Redesigning a nanobody against a phage endoprotease

Our target is a phage endoprotease from bacteria, possibly just one domain of it: MTRDETINFLRREQQIDDMKAVMSTPEGRRFIWRQLGEAGVFRPSFVAGSPDTTSFNEGSRNCGLLLLAEIMSEAPENFLIMQKEAIENERRNKKETDRNIGRGDFDN

Our starting nanobody, numbered sequentially along its chain, is: QVQLQESGGGLVQAGDSLRLSCTTSGSTSGIFLLGWFRQAPGEEREFGASIEDNGRTAYADSVKGRFTISRDNAKNTVYLQMNSLKAEDTAVYYCAAFLLRGGLSAEFVWYWGQGTQVTVSS

The two are predicted to dock like this:
Amino acid sequence: MTRDETINFLRREQQIDDMKAVMSTPEGRRFIWRQLGEAGVFRPSFVAGSPDTTSFNEGSRNCGLLLLAEIMSEAPENFLIMQKEAIENERRNKKETDRNIGRGDFDN
Amino acid sequence: QVQLQESGGGLVQAGDSLRLSCTTSGSTSGIFLLGWFRQAPGEEREFGASIEDNGRTAYADSVKGRFTISRDNAKNTVYLQMNSLKAEDTAVYYCAAFLLRGGLSAEFVWYWGQGTQVTVSS
Repeated sequence: MTRDETINFLRREQQIDDMKAVMSTPEGRRFIWRQLGEAGVFRPSFVAGSPDTTSFNEGSRNCGLLLLAEIMSEAPENFLIMQKEAIENERRNKKETDRNIGRGDFDN
Repeated sequence: QVQLQESGGGLVQAGDSLRLSCTTSGSTSGIFLLGWFRQAPGEEREFGASIEDNGRTAYADSVKGRFTISRDNAKNTVYLQMNSLKAEDTAVYYCAAFLLRGGLSAEFVWYWGQGTQVTVSS
């Protein structure tokens, strides 16, 4: 193995180890899930009548899809756990909000 | 639409080997990763092994060194070779496809097979 090949191997191993570390904790999984959501991975890019906004949203979502591909390449074992946790957190937050303020937003 | 069909499950003794197969069909463009998950009674479905479109593999720690994932693109089939089986490997094994699509309606989605039972007797 050449010197350059050795350096690239060690860098790749570090990248995998870093992703596994982030994905191994609930805090890391919540952070990553938020980044995917903010990038627009969970929604369409299309905005009717605004091709500039659509193009911007597509660019943002593509960055999130690259992150998602990296997760699945480097730490696939934790993706379903992360997805389940996010669904459960959303249900819990909605239940707590409903209890504290009645019915969410009401405007007469 | 991706259809996944598993085969090769059964009852074996501890120490034995078993090979699972999963055939993919339908609209398979955009498959990023194929893999095997497993679910023991009363447990959550857990990751076993995966293979990317580019051939890169990943394994859960509990199966590293004993299980090998491979694919035959000509047959649209992914395999899981399971060696040195233990009672703890008893589970329903699911083939899974993870699709990652770009574009205006980009999404990610899992497709699952029906599962095949693997039972390892002591």

All structures and changes in binding here are computed predictions, and none has been checked by experiment.

We begin with A106L in the binder's CDR3, where the alanine rests against the target's R61. Predicted affinity falls. The leucine keeps R61 and also reaches L65, so the contacts alone don't explain the loss; perhaps the loop accommodates bulk poorly here. We keep the starting design.

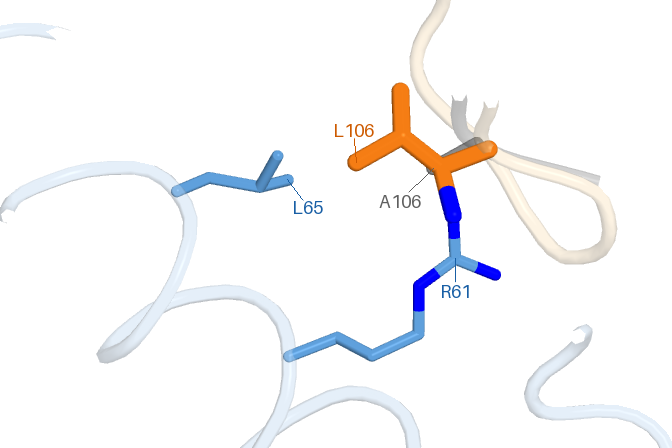
A106L beside the target's R61 and L65, with the old side chain gray, the new one orange and target residues blue. The close-ups each come from a single predicted structure, whose polar contacts are dashed; only those that persist from model to model count as bonds in the text.

The second trial is S50T/E52L, in CDR2. S50 only grazes the target's P76, while E52 lies against its S73 and hydrogen bonds to it. Again, predicted affinity falls. The binder shifts, L52 moves onto the target's A69, T50 skims M72, and the framework's E44 loses a salt bridge to the target's K84. Those lost polar contacts may matter, but we can't separate the two replacements, and neither is kept.

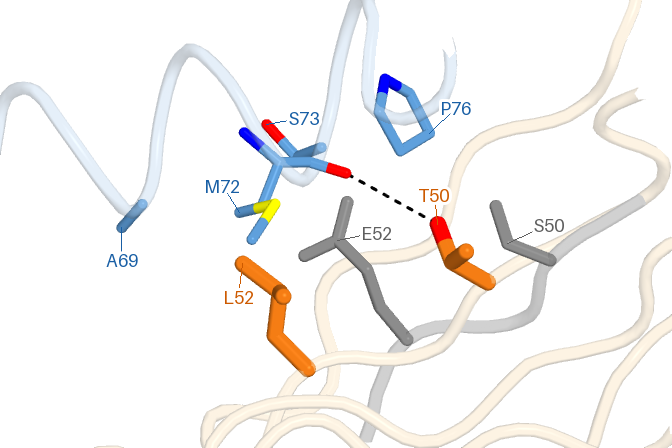
S50T/E52L with the target's A69, M72, S73 and P76.

Next comes A58N/F108Y. In CDR2, A58 touches the target's P76, and in CDR3, F108 sits among its hydrophobic V41, F42, L68 and F79. Predicted affinity rises, making this the best design so far. N58 keeps P76 and adds a hydrogen bond to the backbone of the target's S73. Y108 has no stable contact, but the pose shifts and the CDR3 backbone finds hydrogen bonds to the target's V41 and Q83, while losing one to S45. The new bonds could account for the gain, though the credit belongs to the pair.

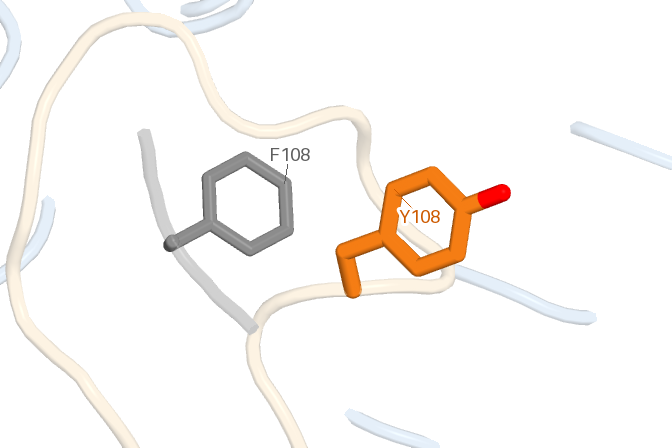
F108Y, with the old binder overlaid on the new pose and no target residue near enough to draw.

Now we try N58D, changing the asparagine that touches the target's P76 and bonds to its S73 backbone. Predicted affinity falls sharply, and no reliable pose emerges. Aspartate has nearly the same shape, but it cannot donate a hydrogen bond to a backbone carbonyl, and it brings negative charge near the target's E74. Either could be the cause. N58 stays.

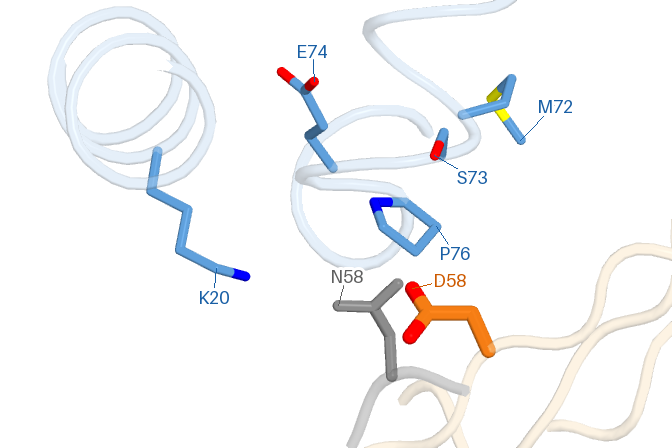
N58D amid the target's K20, M72, S73, E74 and P76.

The fifth trial, L100N/G102N, returns to CDR3. L100 lies on the target's L68 and A69, and G102 just brushes V41, R61 and L65. The result is a steep fall in predicted affinity, with the binder's placement left uncertain. This stretch of helix is largely hydrophobic, so polar amides would probably give up water and get little back. We discard both.

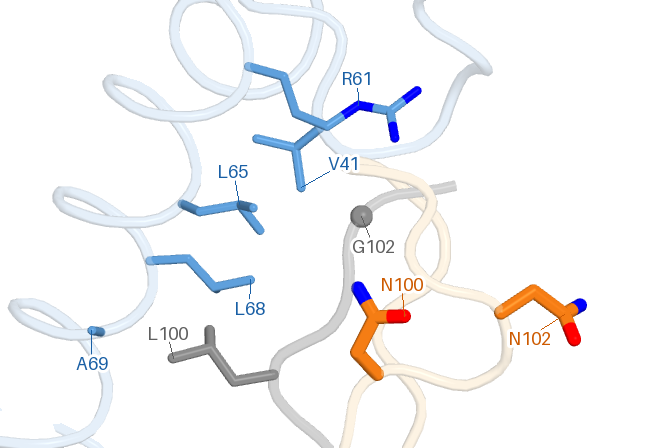
L100N/G102N laid onto the earlier pose, with the target's V41, R61, L65, L68 and A69.

Over in CDR1, we have F32K. The phenylalanine covers the target's A69, M72 and S73. With lysine, predicted affinity falls a long way. There is no dependable structure to inspect, but we can infer that a flexible, charged chain is a poor substitute for a flat ring on this uncharged patch. We keep F32.

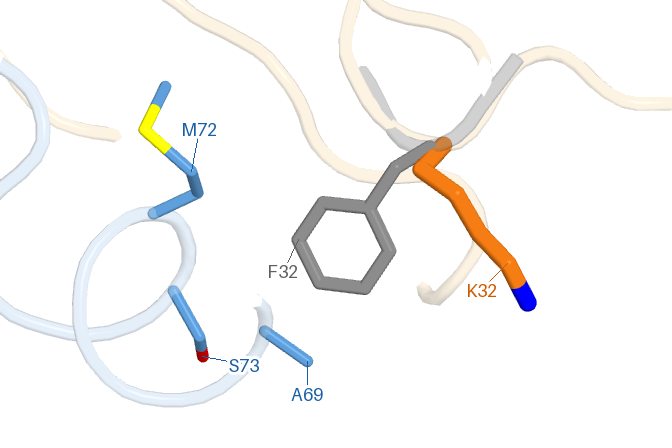
F32K laid onto the earlier pose, facing the target's A69, M72 and S73.

Then comes S50Y/F98G. The binder's S50 has only a glancing contact with the target's P76, whereas F98, in CDR3, presses against L68, M72 and F79. Predicted affinity falls heavily, and the complex can't be modelled with confidence. Glycine probably leaves a hole in the hydrophobic contact, and tyrosine may crowd a spot that held only serine. Either might be enough, and we take neither forward.

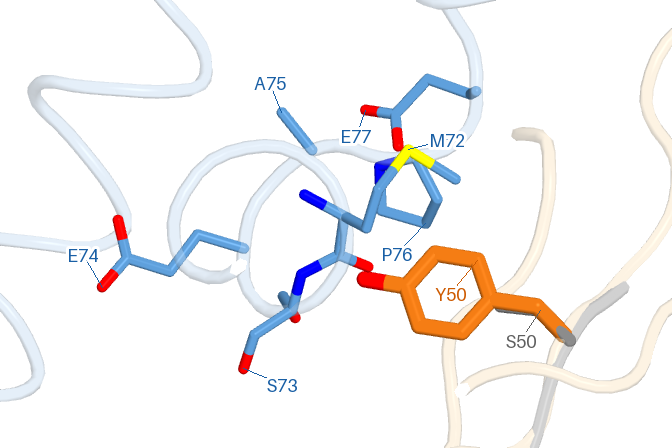
S50Y laid onto the earlier pose, beside the target's stretch from M72 to E77.

Trial eight is E52L/G102L. The binder's E52 still touches and hydrogen bonds to the target's S73, and G102 is scarcely in contact with V41, R61 and L65. Here predicted affinity rises, and the pair joins the best design so far. L52 rests on S73, and L102 lies across the target's L65 and L66. As the pose adjusts, the binder's G103 backbone bonds to the target's N62 and its R56 meets I16, though hydrogen bonds to S73 are lost. Leucine covering leucines is an appealing explanation, particularly as E52L was part of an earlier loss, but neither replacement is tested alone.

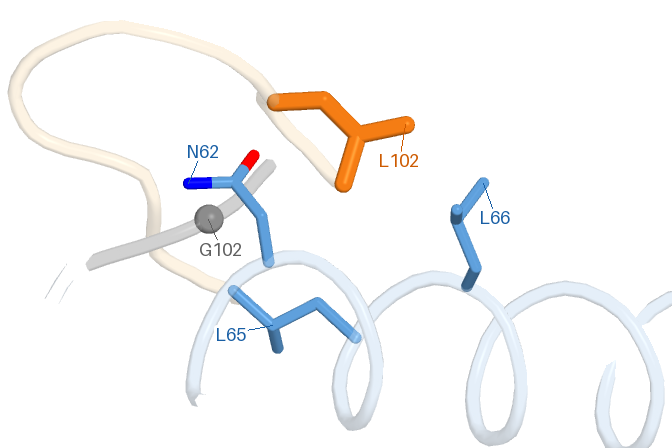
G102L with the target's N62, L65 and L66, the old binder overlaid on the new pose.

We turn to R56I in CDR2. The arginine now forms a salt bridge with the target's E13 and leans on I16. Predicted affinity falls steeply, and no convincing pose is found. Isoleucine might suit I16, but it is shorter and has no charge to offer E13, which suggests that the salt bridge helps hold this arrangement. R56 remains.

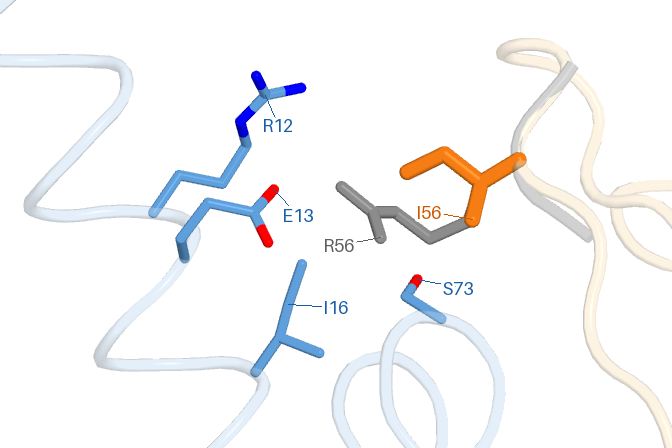
R56I laid onto the earlier pose, near the target's R12, E13, I16 and S73.

The tenth trial, F98Y, adds a hydroxyl to the binder's ring that now contacts the target's L68 and M72. That brings a large fall in predicted affinity. The tyrosine touches M72 and F79 instead, and the pose shifts, taking the binder's F32 off the target's S73 and its L33 off P76. The hydroxyl is probably hard to house in such nonpolar surroundings, so we stay with phenylalanine.

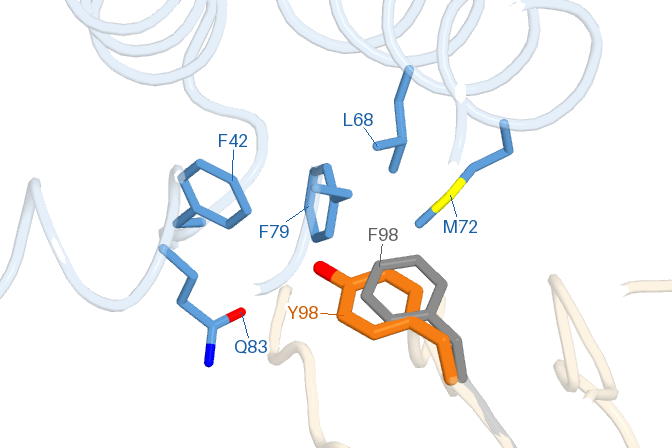
F98Y among the target's F42, L68, M72, F79 and Q83, the old binder overlaid on the new pose.

Back in CDR3, we try A106G. At this stage the alanine's contact is a hydrogen bond from its backbone to the target's R61. Predicted affinity rises, and glycine enters the best design so far. The R61 bond survives, and the neighbors engage the target's E58, L104 by packing and S105 through a backbone hydrogen bond, although Y108 lets go of L65. Glycine's flexibility probably lets the loop settle against the helix, which would fit the earlier loss with leucine.

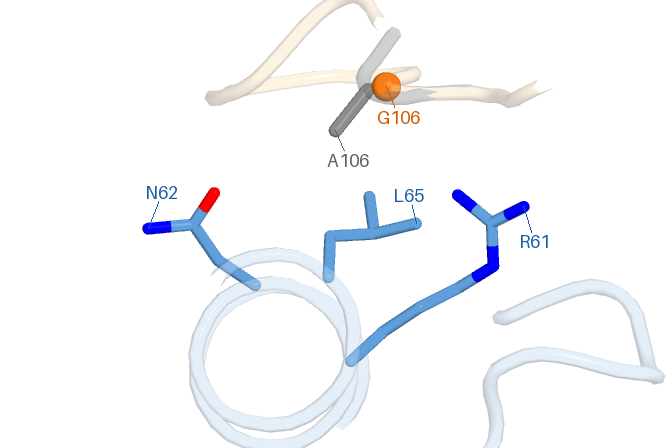
A106G next to the target's R61, N62 and L65.

Next is L102I, at the binder's leucine lying across the target's L65 and L66. Predicted affinity is essentially unchanged. Isoleucine reaches the same residues, suggesting that hydrophobic bulk matters more here than where the side chain branches. With nothing gained, we keep leucine.

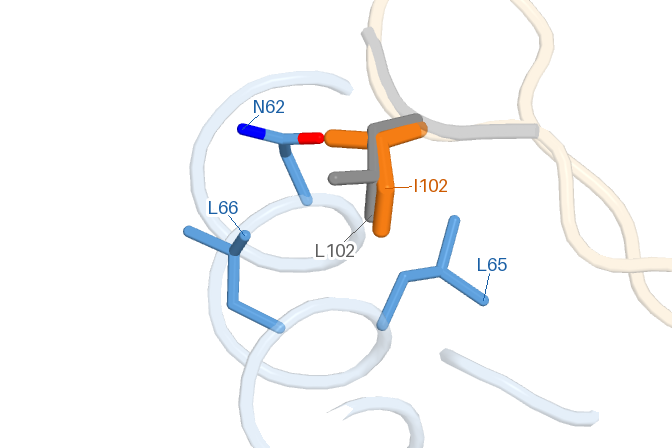
L102I with the target's N62, L65 and L66.

Trial thirteen is F32L, at the CDR1 ring resting on the target's A69, M72 and S73. Predicted affinity falls substantially. The binder adopts a different pose, with L32 over at the target's V41, F42 and L68. Being hydrophobic is apparently not enough; considering the lysine result too, the ring's broad face seems to help position the binder. F32 stays.

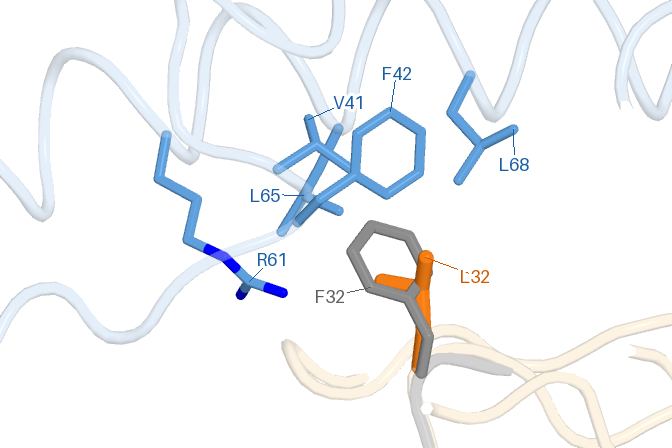
F32L near the target's V41, F42, R61, L65 and L68, the old binder overlaid on the new pose.

Now consider G103S/L104H in CDR3. The G103 backbone bonds to the target's N62, and L104 lies against its E58. This time predicted affinity falls. S103 hardly meets N62, H104 finds no lasting contact, and the binder's S105 loses its bond to E58. The E44 salt bridge to the target's K84 returns, apparently without compensating. The loop probably fits the helix less closely, though we can't say which replacement is responsible. Both are set aside.

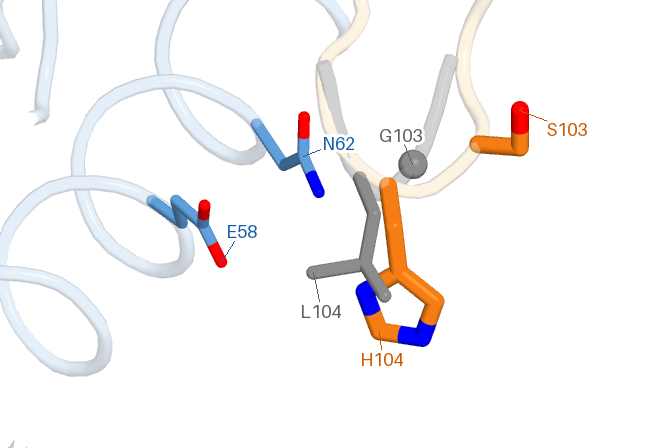
G103S/L104H opposite the target's E58 and N62.

We move to F32W/E107V. The binder's F32 covers the target's A69, M72 and S73, while E107, in CDR3, only skims R61 and L65. Predicted affinity falls with this pair. Tryptophan stays on A69 and hydrogen bonds to its backbone and to S73, but no longer packs against M72, and the framework's W112 leaves the target's L80. V107 remains peripheral. The lost packing may outweigh the new bonds, or removing a negative charge near R61 may hurt. We adopt neither.

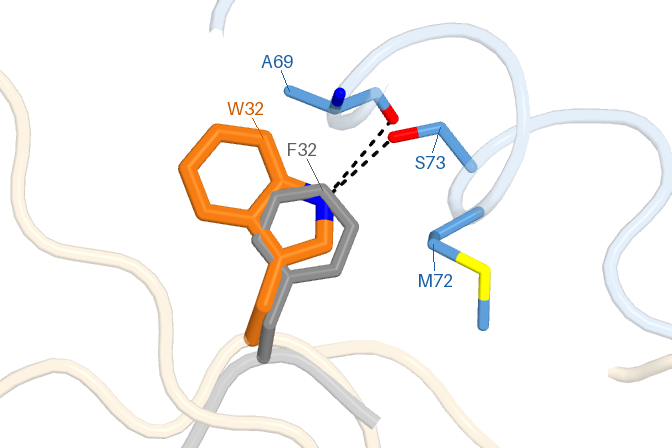
F32W against the target's A69, M72 and S73.

Trial sixteen is G106E/Y108F. The binder's G106 bonds through its backbone to the target's R61, and Y108 has by now settled on V41, F42 and L68. There is a marked fall in predicted affinity. Yet the contacts look attractive: E106 adds a salt bridge to R61 and touches L65, and F108 keeps the tyrosine's partners and also reaches L65. The binder's S105 does lose its bond to the target's E58, hinting that a side chain at 106 disturbs the loop, but that hardly explains the size of the loss, and Y108F may contribute. Neither is kept.

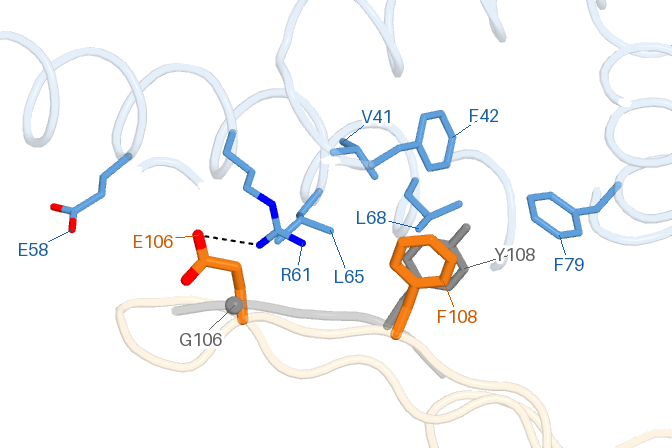
G106E/Y108F with the target's V41, F42, E58, R61, L65, L68 and F79.

The best design overall is therefore the one from trial eleven, carrying E52L/A58N/G102L/A106G/F108Y. Its interface is modelled with confidence, and its predicted affinity is far above that of the start: QVQLQESGGGLVQAGDSLRLSCTTSGSTSGIFLLGWFRQAPGEEREFGASILDNGRTNYADSVKGRFTISRDNAKNTVYLQMNSLKAEDTAVYYCAAFLLRLGLSGEYVWYWGQGTQVTVSS

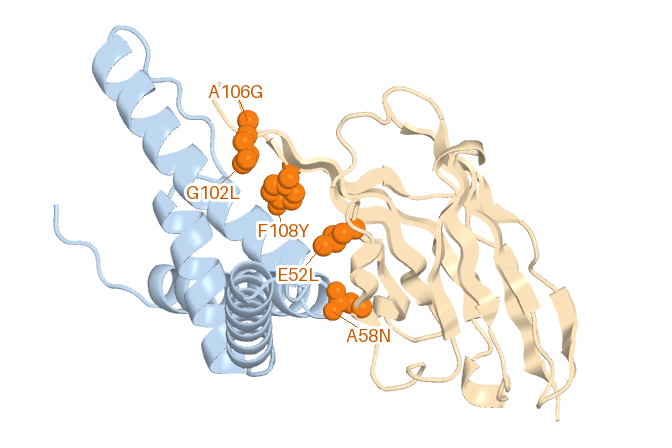
The final complex, with the target pale blue, the binder pale orange and the changed side chains as orange spheres.

So what does this target want? The predictions favor hydrophobic cover along its helix from L65 to S73: phenylalanines at binder positions 32 and 98, leucine at 100, and leucine or isoleucine at 102. The binder's Y108 extends that cover to the target's V41 and F42, while W110 and the framework's F37, F47 and W112 occupy the surface from M72 to L80.

Around that core, they favor arginine at binder position 56 for the target's E13, and neutral asparagine at 58, which ends up bonding to the target's K20. They also favor glycine at 106, in a loop that retains G103 and L104 and whose backbone bonds to the target's E58, R61 and N62. L52 and Y108 have less direct support, since each arrived with a partner.

The predictions argue against charged or polar groups on the hydrophobic core, against trading the ring at 32 for leucine, against aspartate at 58 or losing the arginine at 56, and against bulk at 106, even when it adds contacts.